# Design review: a minibinder against a Bacillaceae DUF6678 protein

The binder covers a surface made of the target's first helix, the loop and helix start that follow it, and two loops near the C-terminus, where hydrophobic side chains lie among polar ones. The target is a DUF6678 family protein from Bacillaceae, possibly a single domain of it.

Target sequence: MEDYKIKVQQAINERQLSSIMNNTKWRGLQSAVKEEFPITPSFQVKFLLDDFSIPEDFGEENWYSGDWEEGLEPFFAVEWIRVNLKYTSSKGLLLEPEVTDYTDEFIKLLKRLKIPFLKEDNTIRIYGYVRSTDIFS

The binder has 65 residues and meets this surface with an N-terminal loop and two helices.

Starting sequence: QEEEENVAFWTLEDLIEFFEDQFEEFMEEMEDDDDEDDQELYFQQLQRNFPILLQLYLKSQAAQQ

All structures and binding outcomes here come from computation, not measurement. Each mutant is built on the best design so far, and its changes are carried forward only where stated.

## The binder's N-terminal loop and helix faces

The first mutant combines Glu4Asn, Asp14Trp and Gln55His. In the binder, loop residue Glu4 grazes target Ser137, Asp14 in helix 1 forms a salt bridge with target Lys114, and Gln55 in helix 2 hydrogen-bonds to target Thr133. The predicted grip on the target loosens. Trp14 packs against target Lys25, Lys114 and Pro116, but the original salt bridge and the bond from position 55 are gone, which may outweigh the new packing.

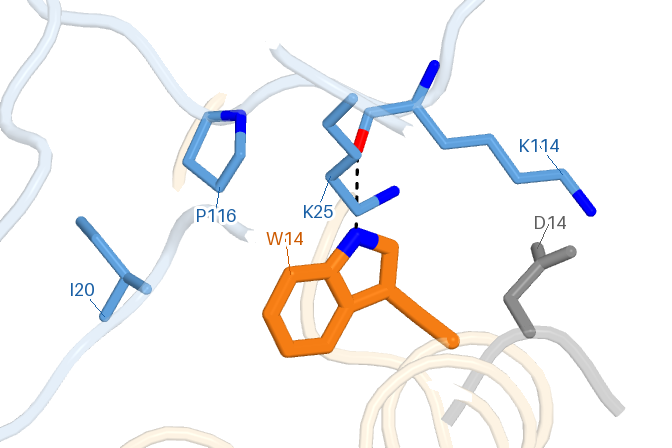
Asp14Trp beside target Lys25, Lys114 and Pro116, with the old side chain gray, the new one orange and the target's residues blue. Here and below, any dashes link polar atoms that lie close in one sampled model; the description keeps to bonds found in a majority of the models.

Next come Glu2Tyr, Asn6Ser and Leu41Trp. Binder Glu2 has no steady partner, Asn6 pairs backbone to backbone with target Phe117, and Leu41 in helix 2 rests on target Gln9, Gln10 and Asn13. The predicted consequence for complex formation is negligible. Ser6 bonds to target Ser137 instead, and Trp41 lies against target Gln9 and Ile12, so new contacts may roughly replace old ones.

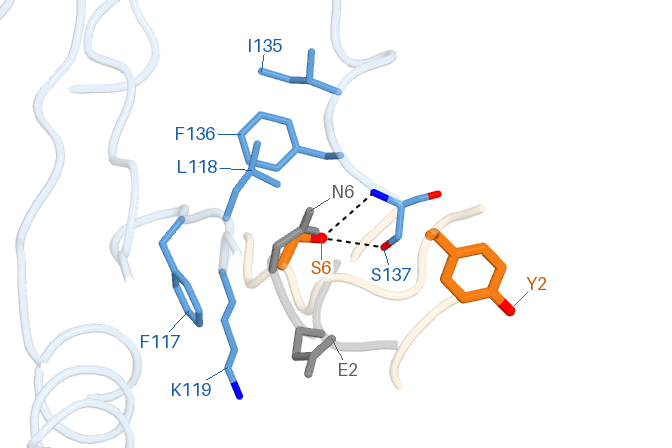
Asn6Ser and Glu2Tyr, with target Phe117, Leu118 and Ser137.

Asn6Asp, Phe18Trp and Asp38Arg alter the Phe117 partner again, a helix 1 ring lying on target Ile20, Met21, Asn22 and Lys25, and a helix 2 residue touching target Ile6. Computed against the starting design, the outcome is negative for binding. All three replacements keep much the same partners, though binder Leu41 loses some hold on the target's first helix. The contacts single out no cause.

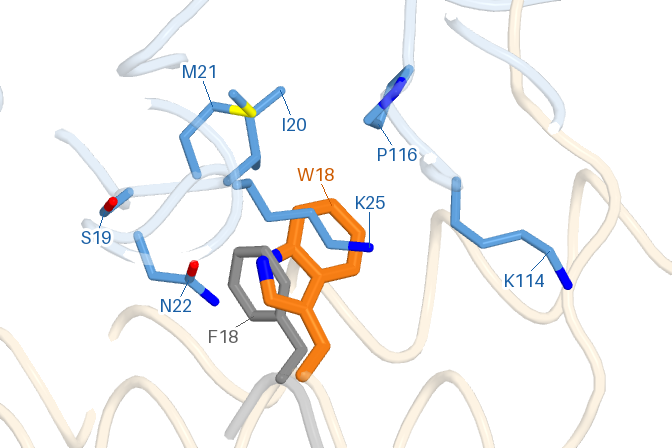
Phe18Trp among target Ile20, Met21, Asn22, Lys25 and Pro116.

Gln44Asn shortens a helix 2 side chain that only brushes target Asn13. In predicted binding, this mutant and the starting design tie. Asn44 stays just as peripheral, which probably explains the tolerance.

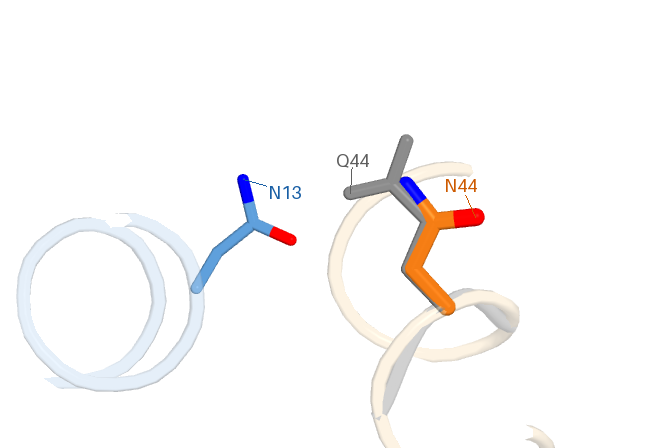
Gln44Asn beside target Asn13.

## Around the target's C-terminal loop

Glu25Gln, Ile52Ala and Leu56Pro come together. Glu25 in helix 1 bonds to the backbone of target Asn23. In helix 2, Ile52 sits against target Ser18, Ser132 and Thr133, and Leu56 against target Ile20, Thr133 and Phe136. The modelled grip loosens. Gln25 and Ala52 hardly reach the target, and Pro56 keeps only Thr133. Lost packing is a likely cause, and proline may also strain the helix.

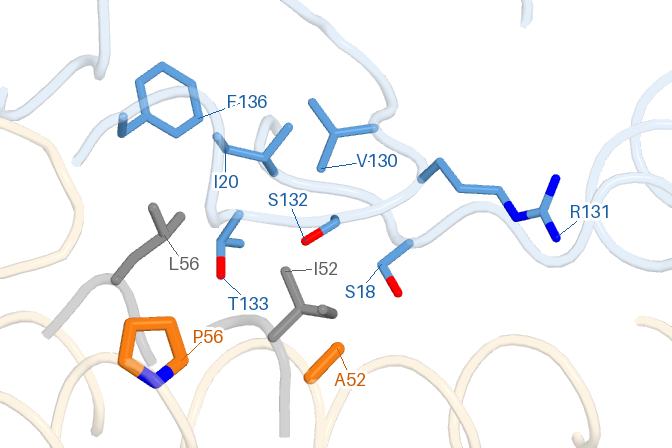
Ile52Ala and Leu56Pro facing target Ser18, Ile20, Thr133 and Phe136.

Asn6Glu, Tyr42Arg and Ile52Val revisit positions 6 and 52 and replace a helix 2 ring that rests on target Gln9. For complex formation, the prediction is a loss. Glu6 gives up the backbone pairing with target Phe117, Val52 retains only target Ser18, and Arg42 brings positive charge near target Lys5. Any of these could contribute.

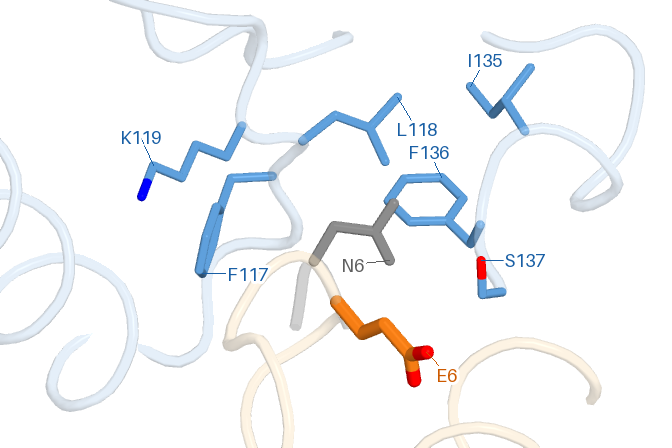
Asn6Glu near target Phe117, Leu118 and Phe136.

Val7Ile adds one carbon to a loop side chain that leans on target Phe136. Computed against the starting design, the outcome is positive for binding, and this becomes the best design so far. Ile7 still meets Phe136, while binder Ala8 gains contact with target Lys111 and binder Asp21 with target Asn22. The larger branched side chain may fit the aromatic ring better and settle the loop.

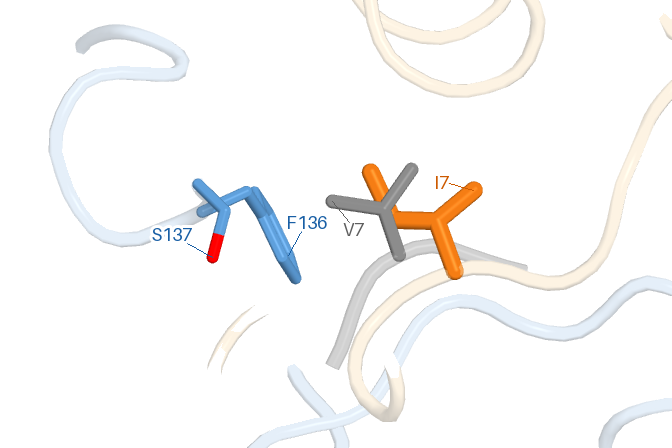
Val7Ile beside target Phe136 and Ser137.

With Ile7 in place, the next mutant adds Glu4Asp, Glu25Thr and Ile52Leu. Glu4 skims target Ser137, Glu25 engages target Asn22 and Asn23, and Ile52 bridges target Ser18 and the C-terminal loop. The predicted advantage goes to the best design so far. Leu52 keeps its partners and adds target Val130, but Asp4 and Thr25 make no steady contact. The loss at position 25 is a plausible cause, though it is not isolated.

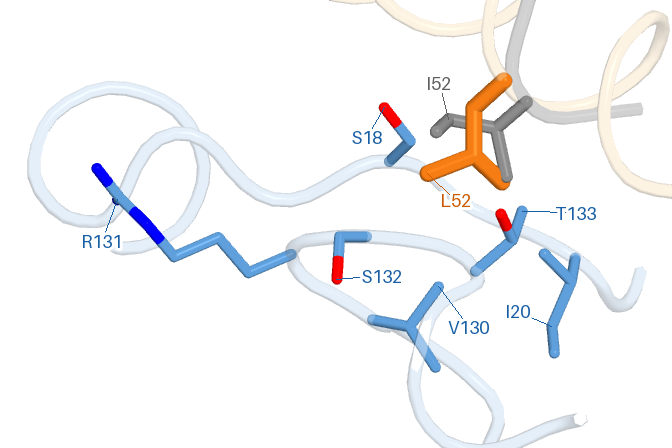
Ile52Leu among target Ser18, Val130, Ser132 and Thr133.

## The target's Ser18 loop and Pro116 patch

Arg48Tyr replaces a helix 2 residue that touches target Gln16 and hydrogen-bonds to target Asn13, Ser18 and the Leu17 backbone. The predicted grip loosens sharply. Tyr48 keeps only the bond from its own backbone to Ser18. A rigid ring apparently cannot stand in for arginine's flexible reach and multiple hydrogen-bond donors.

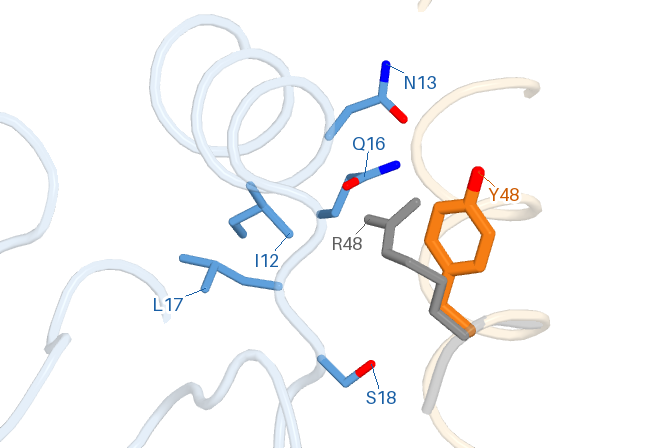
Arg48Tyr with target Asn13, Gln16, Leu17 and Ser18.

Glu5Leu, Asp33Glu and Asp35Glu all lie in binder loops. Glu5 grazes target Lys111 and Phe117, Asp33 grazes target Met1 and Ile6, and Asp35 has no steady partner. The modelled consequence for complex formation is a loss. Leu5 settles on target Pro116 and Phe117, but the binder shifts and its Ile7 leaves target Phe136. The new hydrophobic contact may compete with the loop's existing arrangement.

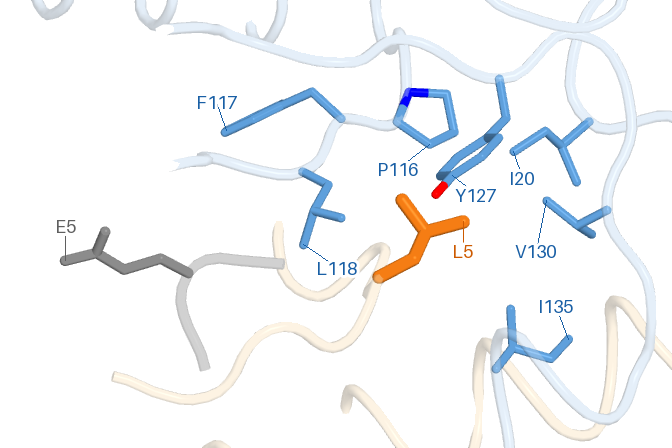
Glu5Leu near target Pro116 and Phe117, with the old binder laid onto the new pose.

Glu25Phe, Asn49Gln and Leu56Ala change the residues bonded to the backbones of target Asn23 and Ser19, and the leucine against target Ile20 and Phe136. Computed against the best design so far, the outcome is strongly negative for binding. Gln49 still bonds to Ser19, whereas Phe25 and Ala56 make only glancing contact, so these two are the likelier causes.

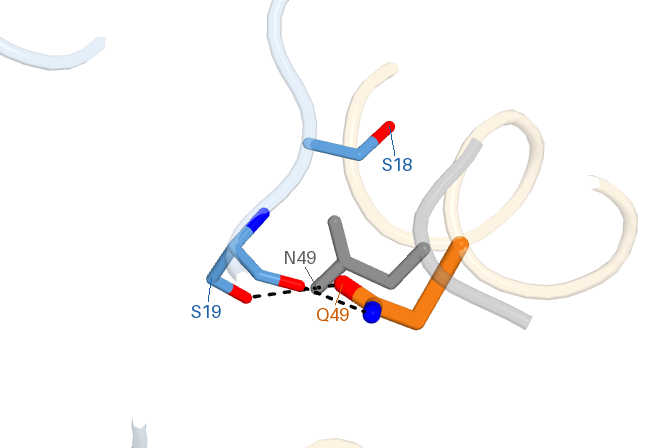
Asn49Gln beside target Ser18 and Ser19.

## The target's first helix and the Asn23 region

Asp33Arg, Tyr42Arg and Gln44Glu replace the ring on target Gln9 and two marginal contacts, Asp33 near target Ile6 and Gln44 near target Asn13. In predicted binding, the best design so far has the advantage. Arg42 still touches Gln9, Arg33 brushes target Lys5, and Glu44 disengages. Positive charge may suit this helix poorly, but the contacts give no clear explanation.

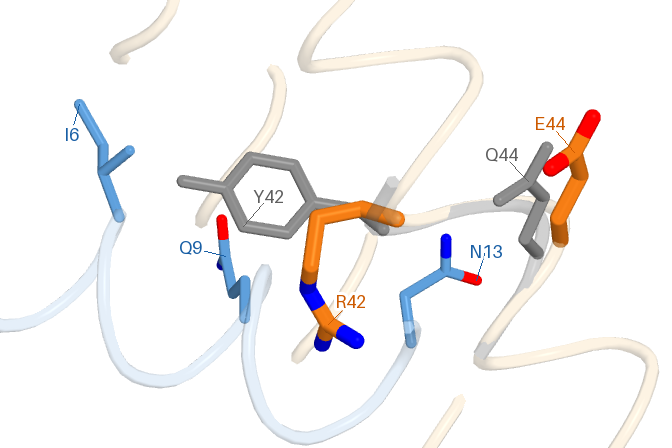
Tyr42Arg and Gln44Glu facing target Ile6, Gln9 and Asn13.

Gln22Thr, Tyr42Thr and Leu56Met follow. Gln22 in helix 1 bonds to the backbones of target Ser19 and Met21, Tyr42 meets target Gln9, and Leu56 covers target Ile20 and Phe136. The modelled grip loosens greatly. Thr22 trades its backbone bonds for one to target Asn22, Thr42 bonds to Gln9, and Met56 exchanges Ile20 for target Pro116. Threonine may be too short for either of its new roles.

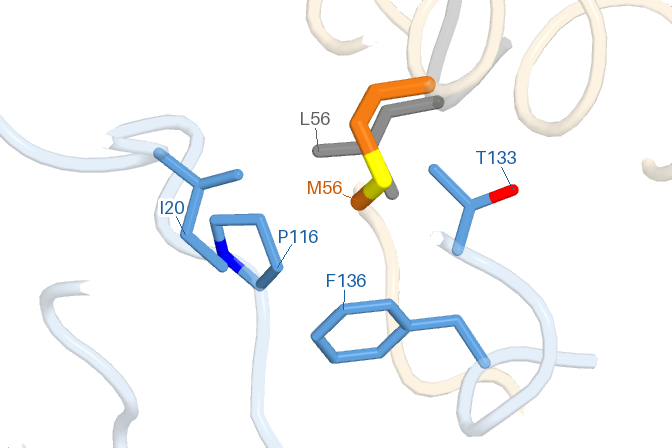
Leu56Met among target Ile20, Pro116, Thr133 and Phe136.

Tyr42Lys changes only the ring on target Gln9. The predicted effect on complex formation is a loss. Lys42 scarcely reaches Gln9, and binder Asp38 and Leu41 also lose packing on that helix. Tyrosine's broad face seems to support this region better, consistent with the mutants carrying arginine or threonine here.

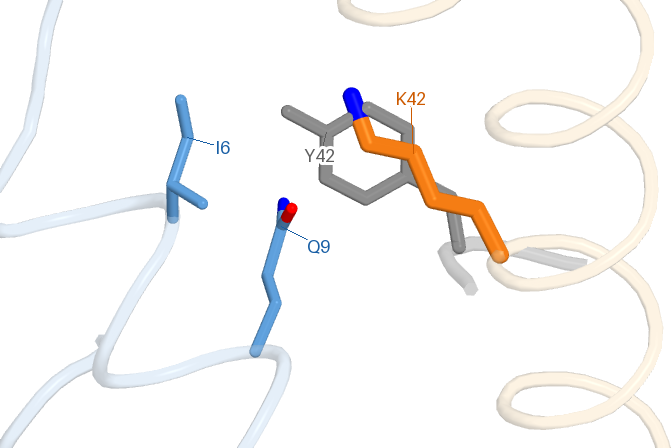
Tyr42Lys beside target Ile6 and Gln9.

Glu25Asp, Asp38Leu and Gln55Glu alter contacts with target Asn23, Ile6 and Thr133, respectively. Computed against the best design so far, the outcome is positive for binding, and all three changes are carried forward. Asp25 bonds to both the backbone and side chain of Asn23, Leu38 spreads over target Lys5, Ile6 and Gln9, and Glu55 keeps the Thr133 bond. A short acid suits the start of a helix and leucine offers more nonpolar surface, but their contributions cannot be separated.

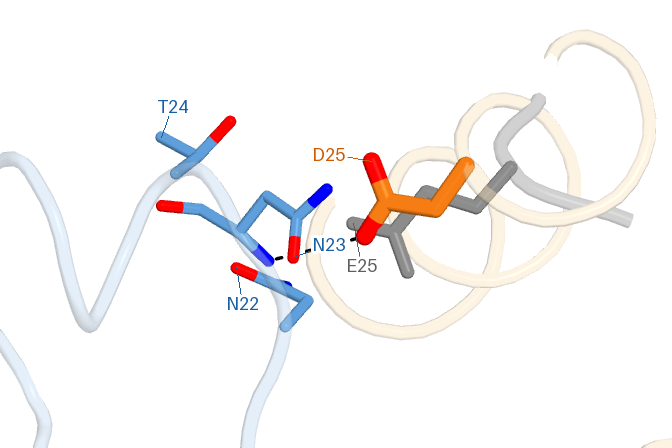
Glu25Asp with target Asn22, Asn23 and Thr24.

## The hydrophobic surface around target Ile20

On this new background, Leu56Ile moves the branch point of the side chain touching target Ile20, Thr133 and Phe136. Predicted binding is a tie, so leucine stays. Ile56 keeps Ile20 and Phe136 and swaps Thr133 for target Pro116. Covering both Ile20 and Phe136 may be what matters, since proline, alanine and methionine each fail to do so.

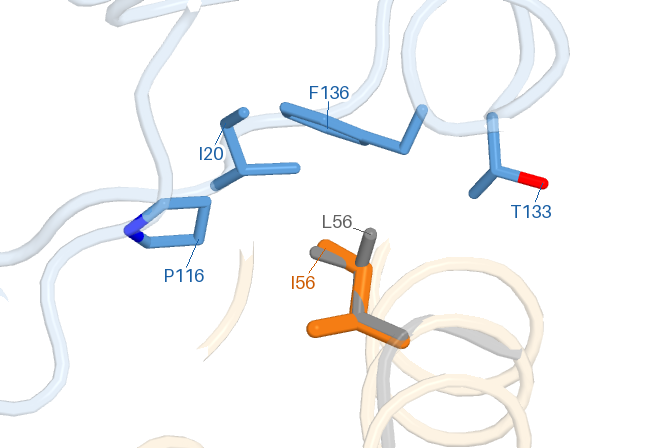
Leu56Ile among target Ile20, Pro116, Thr133 and Phe136.

Glu4Leu, Asn6Tyr and Asp21Gly change a residue now without steady contact, the backbone partner of target Phe117, and a helix 1 residue against target Asn22. The predicted grip loosens sharply. Tyr6 reaches target Ile20, Leu118, Tyr127 and Val130 but drops the backbone pairing, and binder Phe9 loses its bond to target Lys114. A displaced loop may be responsible, and glycine could also weaken helix 1.

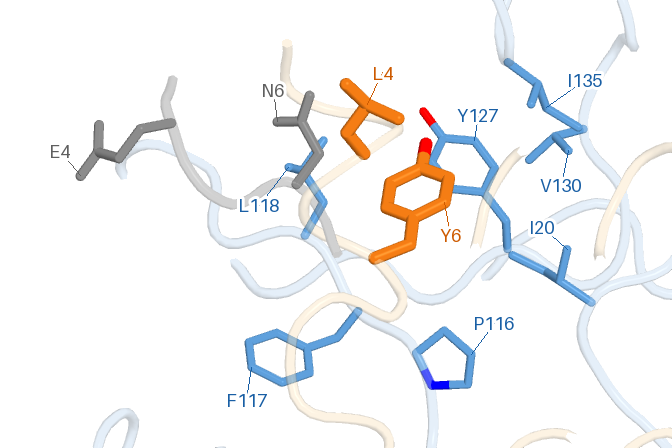
Asn6Tyr and Glu4Leu near target Ile20, Leu118, Tyr127 and Val130, with the old binder laid onto the new pose.

## The whole interface

The best design overall carries Val7Ile, Glu25Asp, Asp38Leu and Gln55Glu. Its predicted binding is far better than the starting design's, and its interface is modelled with confidence.

Final sequence: QEEEENIAFWTLEDLIEFFEDQFEDFMEEMEDDDDEDLQELYFQQLQRNFPILLELYLKSQAAQQ

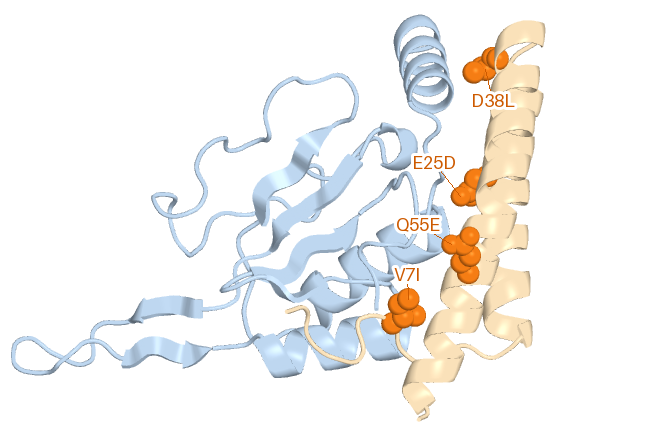
The final complex, with the target pale blue, the binder pale orange and the side chains that differ from the start as orange spheres.

The predictions favor a hydrogen-bonded center flanked by hydrophobic packing. In the center, binder Arg48, Gln22 and Asn49 bond to the target backbone between Leu17 and Met21, with Phe18 packed alongside and Asp25 at target Asn23. Of these, Arg48 has the clearest support.

On one flank, the models prefer isoleucine at binder position 7 and leucine or isoleucine at 56, both against target Phe136, with Ile52 nearby. On the other, they favor binder Tyr42 and probably Leu38 against the target's first helix. Binder position 44 tolerates a conservative change.

The changes to avoid most clearly are tyrosine at binder position 48 and lysine at 42. Combined mutants also argue, less directly, against small residues at 52 and 56, uncharged ones at 14 and 25, proline or glycine in the helices, and bulky hydrophobic residues at 5 and 6 that gain contacts while disturbing the loop's existing ones.